# Nanobody variants against a SnoaL-like domain

This site asks a binder to cover a tryptophan, supply hydrogen bonds to exposed loop backbone, and fit between closely spaced acidic and basic side chains. It belongs to a SnoaL-like domain-containing protein from Actinomycetes. All structures and effects on binding described here come from computation, not experiment.

Target sequence: MTTPSVPEPVASFIEHVNAHDEGAFLDAFVAEGVVDDWGRTFTGRAAIKTWSDKEFIGSRGTLTVEEVDVAGSTVTVVGDWRSNHANGRSRFVFDVDGDKIASMTIREG

Starting nanobody: QVQLVESGGALVQPGGSLRLSCAASGFTSRIFFTRWYRQAPGKEREWVAGIWGSGGSTSYEDSVEGRFTISRDDARNTVYLQMNSLKPEDTAVYYCAAIATSPGGTARMYWGQGTQVTVSS

Numbering runs sequentially along each chain and follows no antibody scheme. Each trial makes swaps in the nanobody and is compared with the reference, the best design up to that point.

## Phe33Leu/Ile99Phe

In CDR1, Phe33 rests against target Glu55, while Ile99 in CDR3 lies against target Trp38. With both swapped, predicted affinity decreases sharply. No reliable bound arrangement emerges, so the contacts cannot show how the loss divides between the swaps.

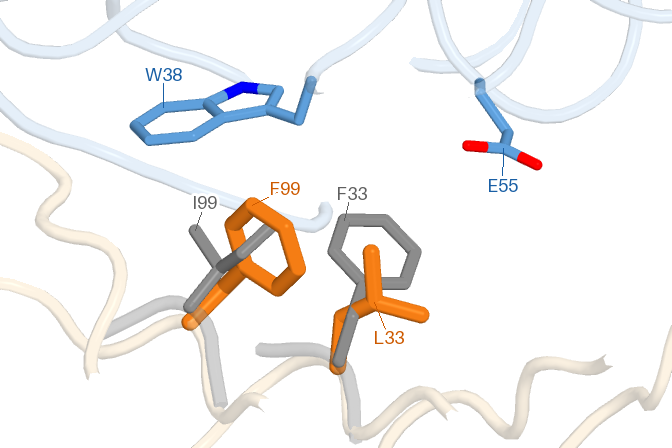
Phe33Leu/Ile99Phe overlaid on the reference pose near Trp38 and Glu55, with old side chains gray, new ones orange and target residues blue. Only one of the repeated predictions is pictured each time, with dashes for its possible hydrogen bonds; the description keeps to bonds found in a majority of the models.

## Trp52Ser/Met109Lys

Trp52 in CDR2 spans target Lys54, Glu55 and His85, and Met109 in CDR3 touches target Trp38. The pair brings a large decrease in predicted affinity. The complex cannot be modelled with confidence. Stripping away a ring and putting a charge beside the target tryptophan could each contribute.

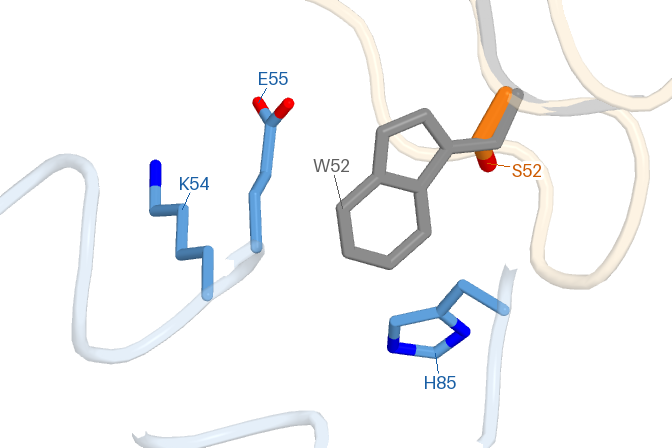
Trp52Ser overlaid on the reference pose, with target Lys54, Glu55 and His85.

## Met109Gln

Here the methionine on target Trp38 is swapped alone, for an amide of similar length. Predicted affinity decreases. Gln109 still reaches Trp38, which suggests that the ring needs a nonpolar neighbour and that filling the space is not enough.

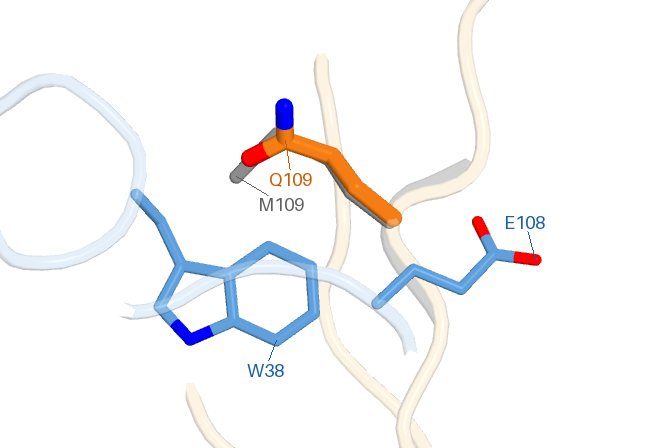
Met109Gln beside target Trp38 and Glu108.

## Phe33Leu

Leucine replaces the ring lying on target Glu55, this time with binder Ile99 intact. The result is a decrease in predicted affinity. Leu33 only grazes Glu55, so lost packing is the likely cost. The steeper fall in the first trial implies that Ile99Phe adds a penalty there.

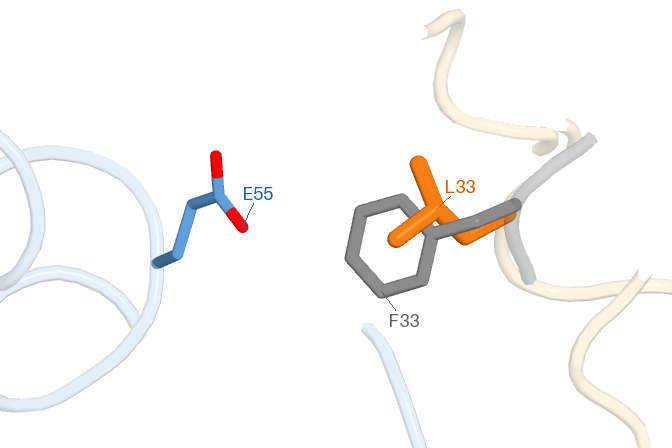
Phe33Leu next to target Glu55.

## Phe33Asn

The same phenylalanine on target Glu55 becomes a small polar residue. Predicted affinity is essentially unchanged, and the reference keeps Phe33. Asn33 touches and hydrogen-bonds to target His85, while binder Ser59 gains a hydrogen bond to Glu55. These contacts may repay the loss of the ring in a way that leucine cannot.

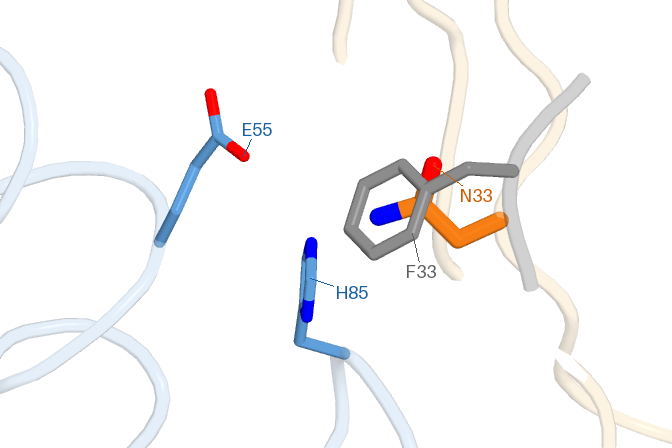
Phe33Asn with target Glu55 and His85.

## Phe32Asp/Thr34Gln

Within CDR1, Phe32 lies against target Ala86 and Asn87, whereas Thr34 has no persistent target contact. Predicted affinity increases, and both swaps enter the reference.

Asp32 sits against target His85 and Ala86 and hydrogen-bonds to the Asn87 backbone. Binder Phe33 gains contact with Ala86, though binder Arg108 loses its packing with target Glu108. The new hydrogen bond is a plausible source of the gain, but Gln34 could shape the loop without touching the target, and the trial does not separate the two.

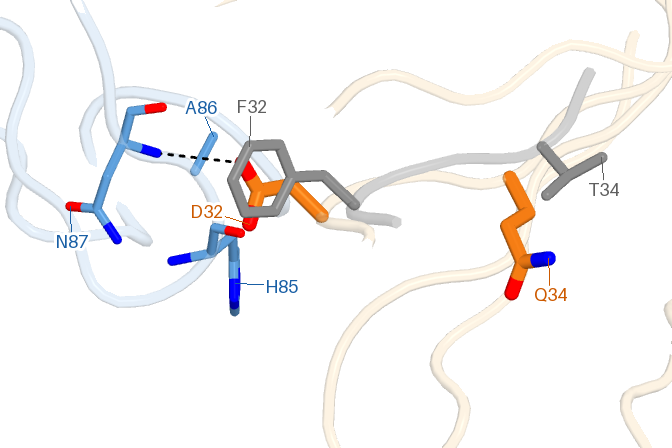
Phe32Asp/Thr34Gln near target His85, Ala86 and Asn87.

## Ser59Gln

Ser59 in CDR2 makes only glancing contact with target Arg40 and Glu55. Lengthening it to glutamine decreases predicted affinity. Gln59 hydrogen-bonds to Arg40, but a contact between binder Phe33 and target His85 disappears. Accommodating the longer side chain may shift nearby packing.

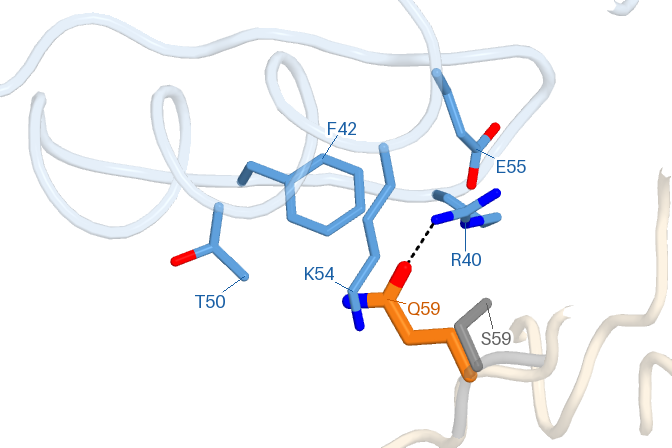
Ser59Gln among target Arg40, Phe42, Thr50, Lys54 and Glu55.

## Thr106Val

Thr106 in CDR3 hydrogen-bonds to target Arg89 and touches target Glu108 and Gly109. With valine, predicted affinity stays about level, and threonine remains in the reference. Val106 lies against all three residues without the hydrogen bond, so a compact branched shape seems to matter more than the hydroxyl.

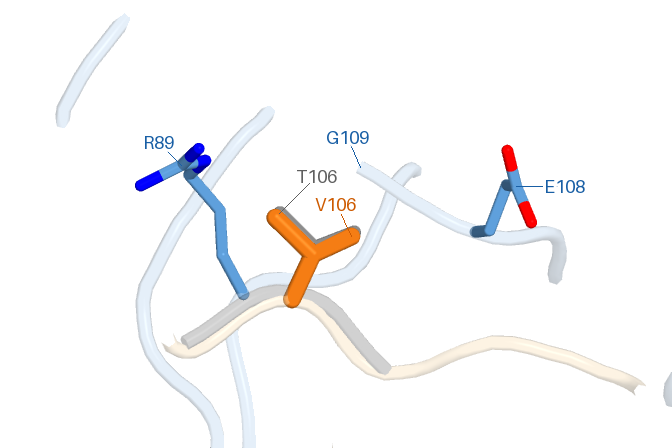
Thr106Val with target Arg89, Glu108 and Gly109.

## Arg108Asp

This swap reverses the charge of binder Arg108, which in the current reference just brushes target Trp38 and Glu108. Predicted affinity decreases steeply. No dependable pose is found, but repulsion between the new carboxylate and target Glu108 is a reasonable guess.

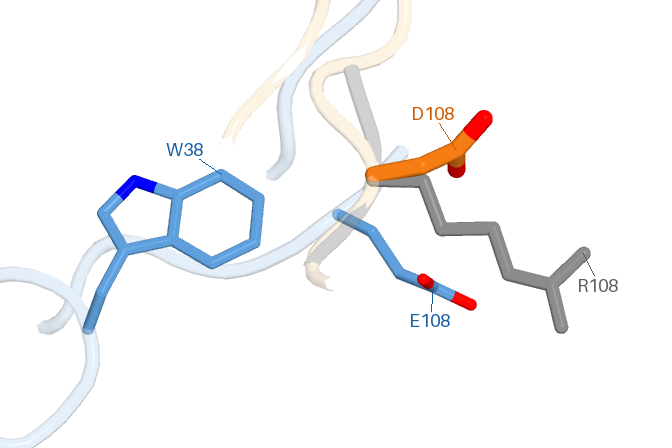
Arg108Asp overlaid on the reference pose, near target Trp38 and Glu108.

## Gly104Tyr/Thr106Tyr

Both CDR3 residues hydrogen-bond to target Arg89, Gly104 through its backbone, and Thr106 also touches target Glu108 and Gly109. Two tyrosines produce a large decrease in predicted affinity. Tyr104 has no lasting target contact, and Tyr106 rests on Arg89 and Gly109 without a hydrogen bond. Although binder Arg108 regains packing with target Glu108, the rings probably fit poorly in this stretch of small residues.

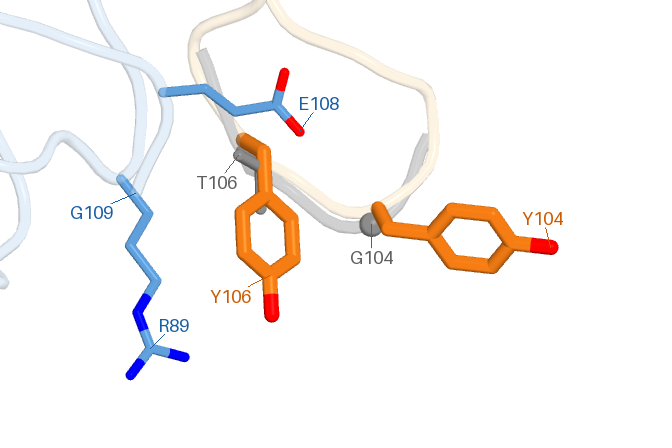
Gly104Tyr/Thr106Tyr with target Arg89, Glu108 and Gly109.

## Arg30Ala/Asp32Thr

In CDR1, Arg30 hydrogen-bonds to the backbone of target His85, and Asp32 to that of target Asn87. Swapping both decreases predicted affinity greatly. Ala30 loses touch with the target, Thr32 keeps only the packing against His85 and Ala86, and binder Thr106 loses its bond to target Arg89. The two missing backbone bonds likely matter, in unknown proportions.

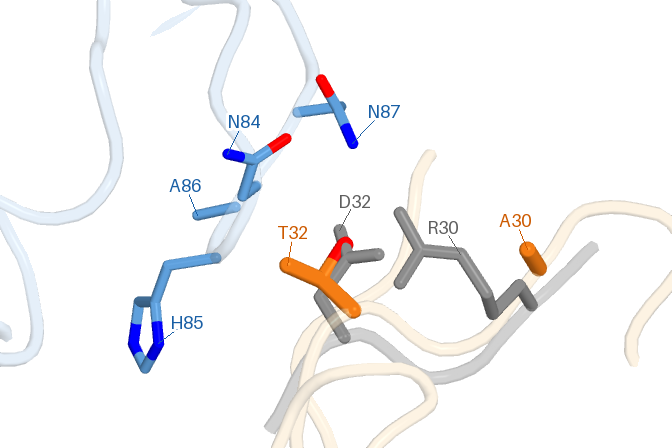
Arg30Ala/Asp32Thr along target Asn84, His85, Ala86 and Asn87.

## Asp32Gly

Glycine removes the side chain that touches target His85 and Ala86 and bonds to the Asn87 backbone. A large decrease in predicted affinity follows, with no trustworthy model of the complex. This supports a direct role for Asp32, although glycine may also loosen CDR1.

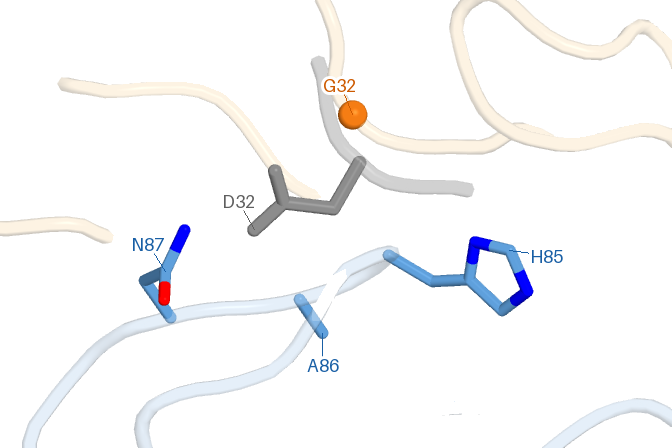
Asp32Gly overlaid on the reference pose, with target His85, Ala86 and Asn87.

## Ser102Thr

Ser102 in CDR3 has no stable contact with the target, and threonine adds one methyl group. Predicted affinity increases, so Thr102 is carried forward. It too stays off the target. Elsewhere, binder Arg108 gains packing with target Glu108, and binder Phe33 loses contact with target His85. The contacts do not clearly explain the gain, though a branched side chain might steady the loop.

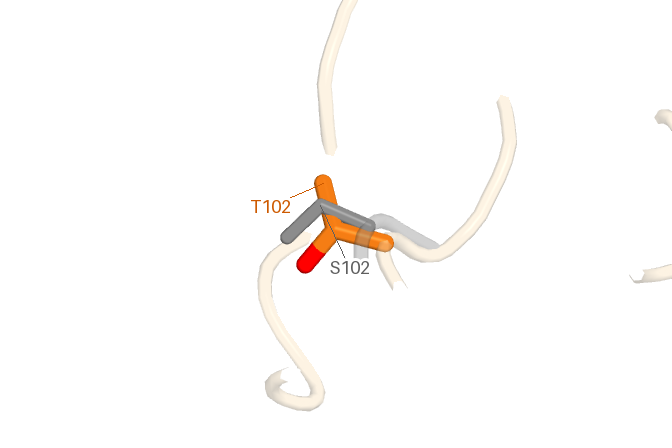
Ser102Thr, with no target residue near enough to be drawn.

## Arg108Ile

Binder Arg108 now lies against target Glu108 and forms a salt bridge with it. With isoleucine there, predicted affinity decreases sharply. Ile108 still touches the glutamate but cannot pair with its charge. Binder Asp32 also loses contact with target His85, and binder Thr106 with target Glu108. Together with Arg108Asp, this points to a need for positive charge.

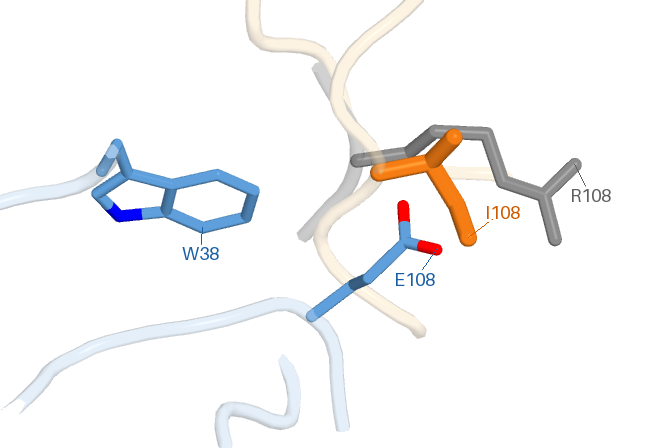
Arg108Ile beside target Trp38 and Glu108.

## Thr106Glu

An acid replaces the threonine that bonds to target Arg89 and touches target Glu108 and Gly109. The decrease in predicted affinity is large. Glu106 does form a salt bridge with Arg89, but binder Asp32 loses both its His85 contact and its Asn87 backbone bond. Since valine is tolerated, extra length or a negative charge near target Glu108 may be displacing the binder.

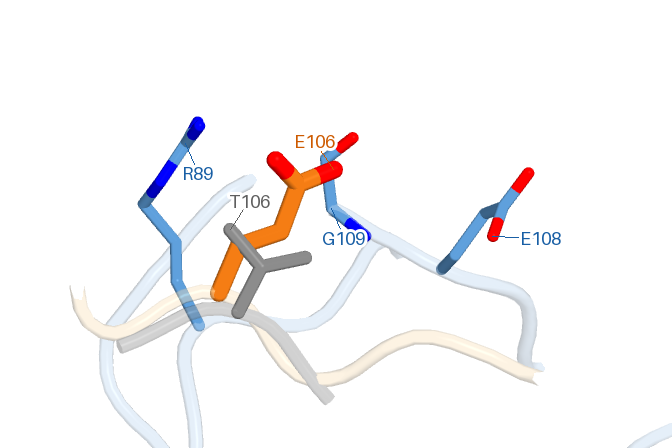
Thr106Glu with target Arg89, Glu108 and Gly109.

## Gly105Gln

Gly105 in CDR3 pairs backbone to backbone with target Arg89. Giving it a side chain strongly decreases predicted affinity. Gln105 keeps that bond and adds one to target Arg82, yet binder Asp32 loses its Asn87 bond and binder Arg108 its salt bridge. Glycine may permit a loop shape that lets these contacts form together.

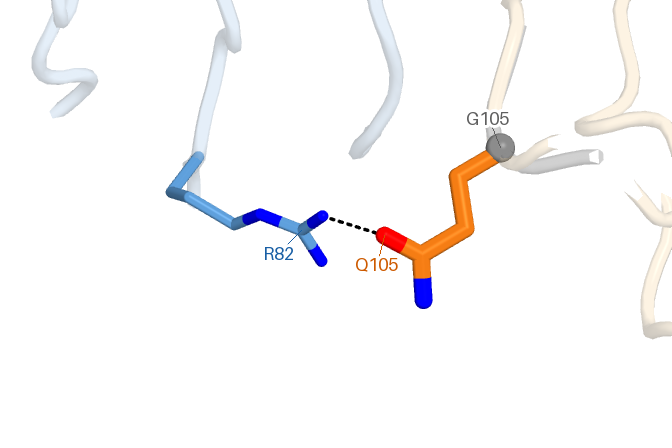
Gly105Gln next to target Arg82.

## Arg35Gln

Arg35 in CDR1 forms a salt bridge with target Asp37 and hydrogen-bonds to its backbone, while lying against the like-charged target Arg40. Predicted affinity decreases greatly with neutral glutamine. The variant has no reliable bound pose. The double hold on Asp37 apparently outweighs any repulsion from Arg40.

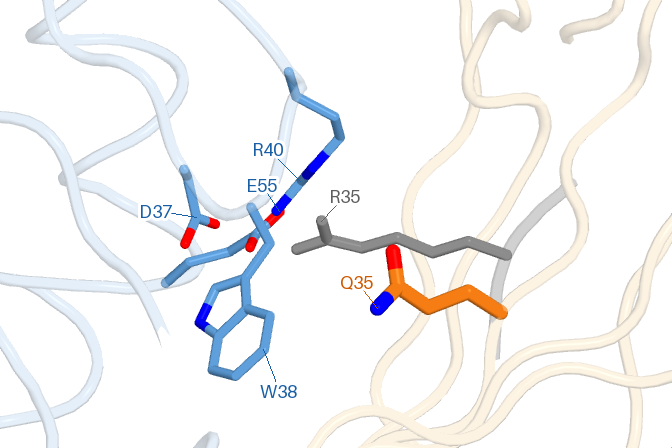
Arg35Gln overlaid on the reference pose, with target Asp37, Trp38, Arg40 and Glu55.

## Asp32Glu/Thr101Asn

Asp32 in CDR1 and Thr101 in CDR3 each hydrogen-bond to the backbone of target Asn87. These two conservative swaps decrease predicted affinity. Both bonds survive, but Glu32 touches Ala86 and Asn87 instead of His85 and Ala86. Binder Ser59 loses a bond to target Arg40, and binder Thr106 loses contact with target Glu108. Longer side chains may keep the backbone bonds at the expense of fit elsewhere.

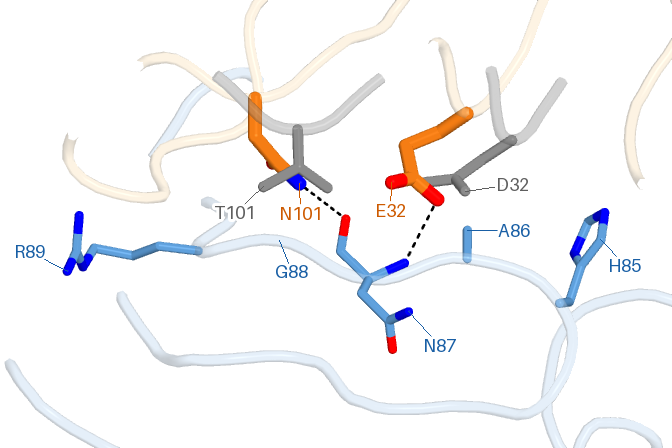
Asp32Glu/Thr101Asn along target His85 through Arg89.

## Trp52Phe

The CDR2 tryptophan across target Lys54, Glu55 and His85 becomes a smaller aromatic residue. Predicted affinity increases, and Phe52 joins the reference. It touches the same three residues, so the contacts alone do not explain the gain. A single ring may simply fit the space more comfortably.

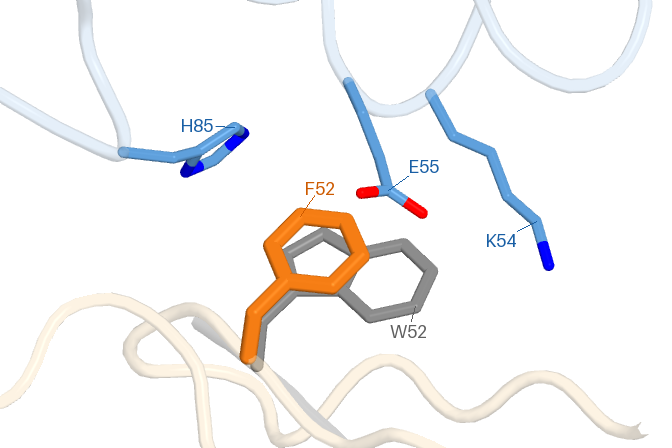
Trp52Phe against target Lys54, Glu55 and His85.

## Phe32Asp/Thr34Gln/Trp52Phe/Ser102Thr

The best design of the series carries these four swaps. Its interface is modelled with confidence, and its predicted affinity is far above that of the starting nanobody.

Final sequence: QVQLVESGGALVQPGGSLRLSCAASGFTSRIDFQRWYRQAPGKEREWVAGIFGSGGSTSYEDSVEGRFTISRDDARNTVYLQMNSLKPEDTAVYYCAAIATTPGGTARMYWGQGTQVTVSS

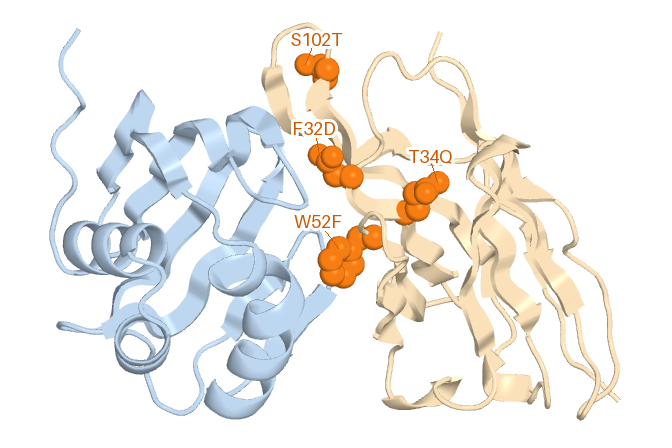
The whole final complex, with the target pale blue, the nanobody pale orange and the side chains of Phe32Asp/Thr34Gln/Trp52Phe/Ser102Thr as orange spheres.

## What this target wants from a binder

The predictions favor hydrogen bonds to the target backbone from His85 to Arg89. Binder Arg30, Asp32 and Thr101 supply them, along with the backbones of Gly105 and Ala107. Small residues suit the neighbouring CDR3 stretch: glycine at 105, and threonine or valine at 106. Threonine is preferred to serine at 102, outside the contact surface.

Arginine is favored at binder positions 35 and 108. In the final model the first pairs with target Asp37 and Glu55, and the second with target Glu108. Target Trp38 is covered by the binder's nonpolar Ile99, Ala107 and Met109. Framework Tyr37 bonds to the Trp38 backbone and framework Trp47 rests on target Arg40, though neither is varied here. Binder position 52 does best with phenylalanine, and position 33 accepts phenylalanine or a hydrogen-bonding asparagine more readily than leucine.

The predictions argue against removing either salt-bridging arginine, stripping the side chain from position 32, making position 109 polar, or adding bulk across positions 104 to 106. They also warn against judging a swap by one new polar contact: Gln59, Gln105 and Glu106 each make one, yet contacts elsewhere are lost and predicted affinity decreases.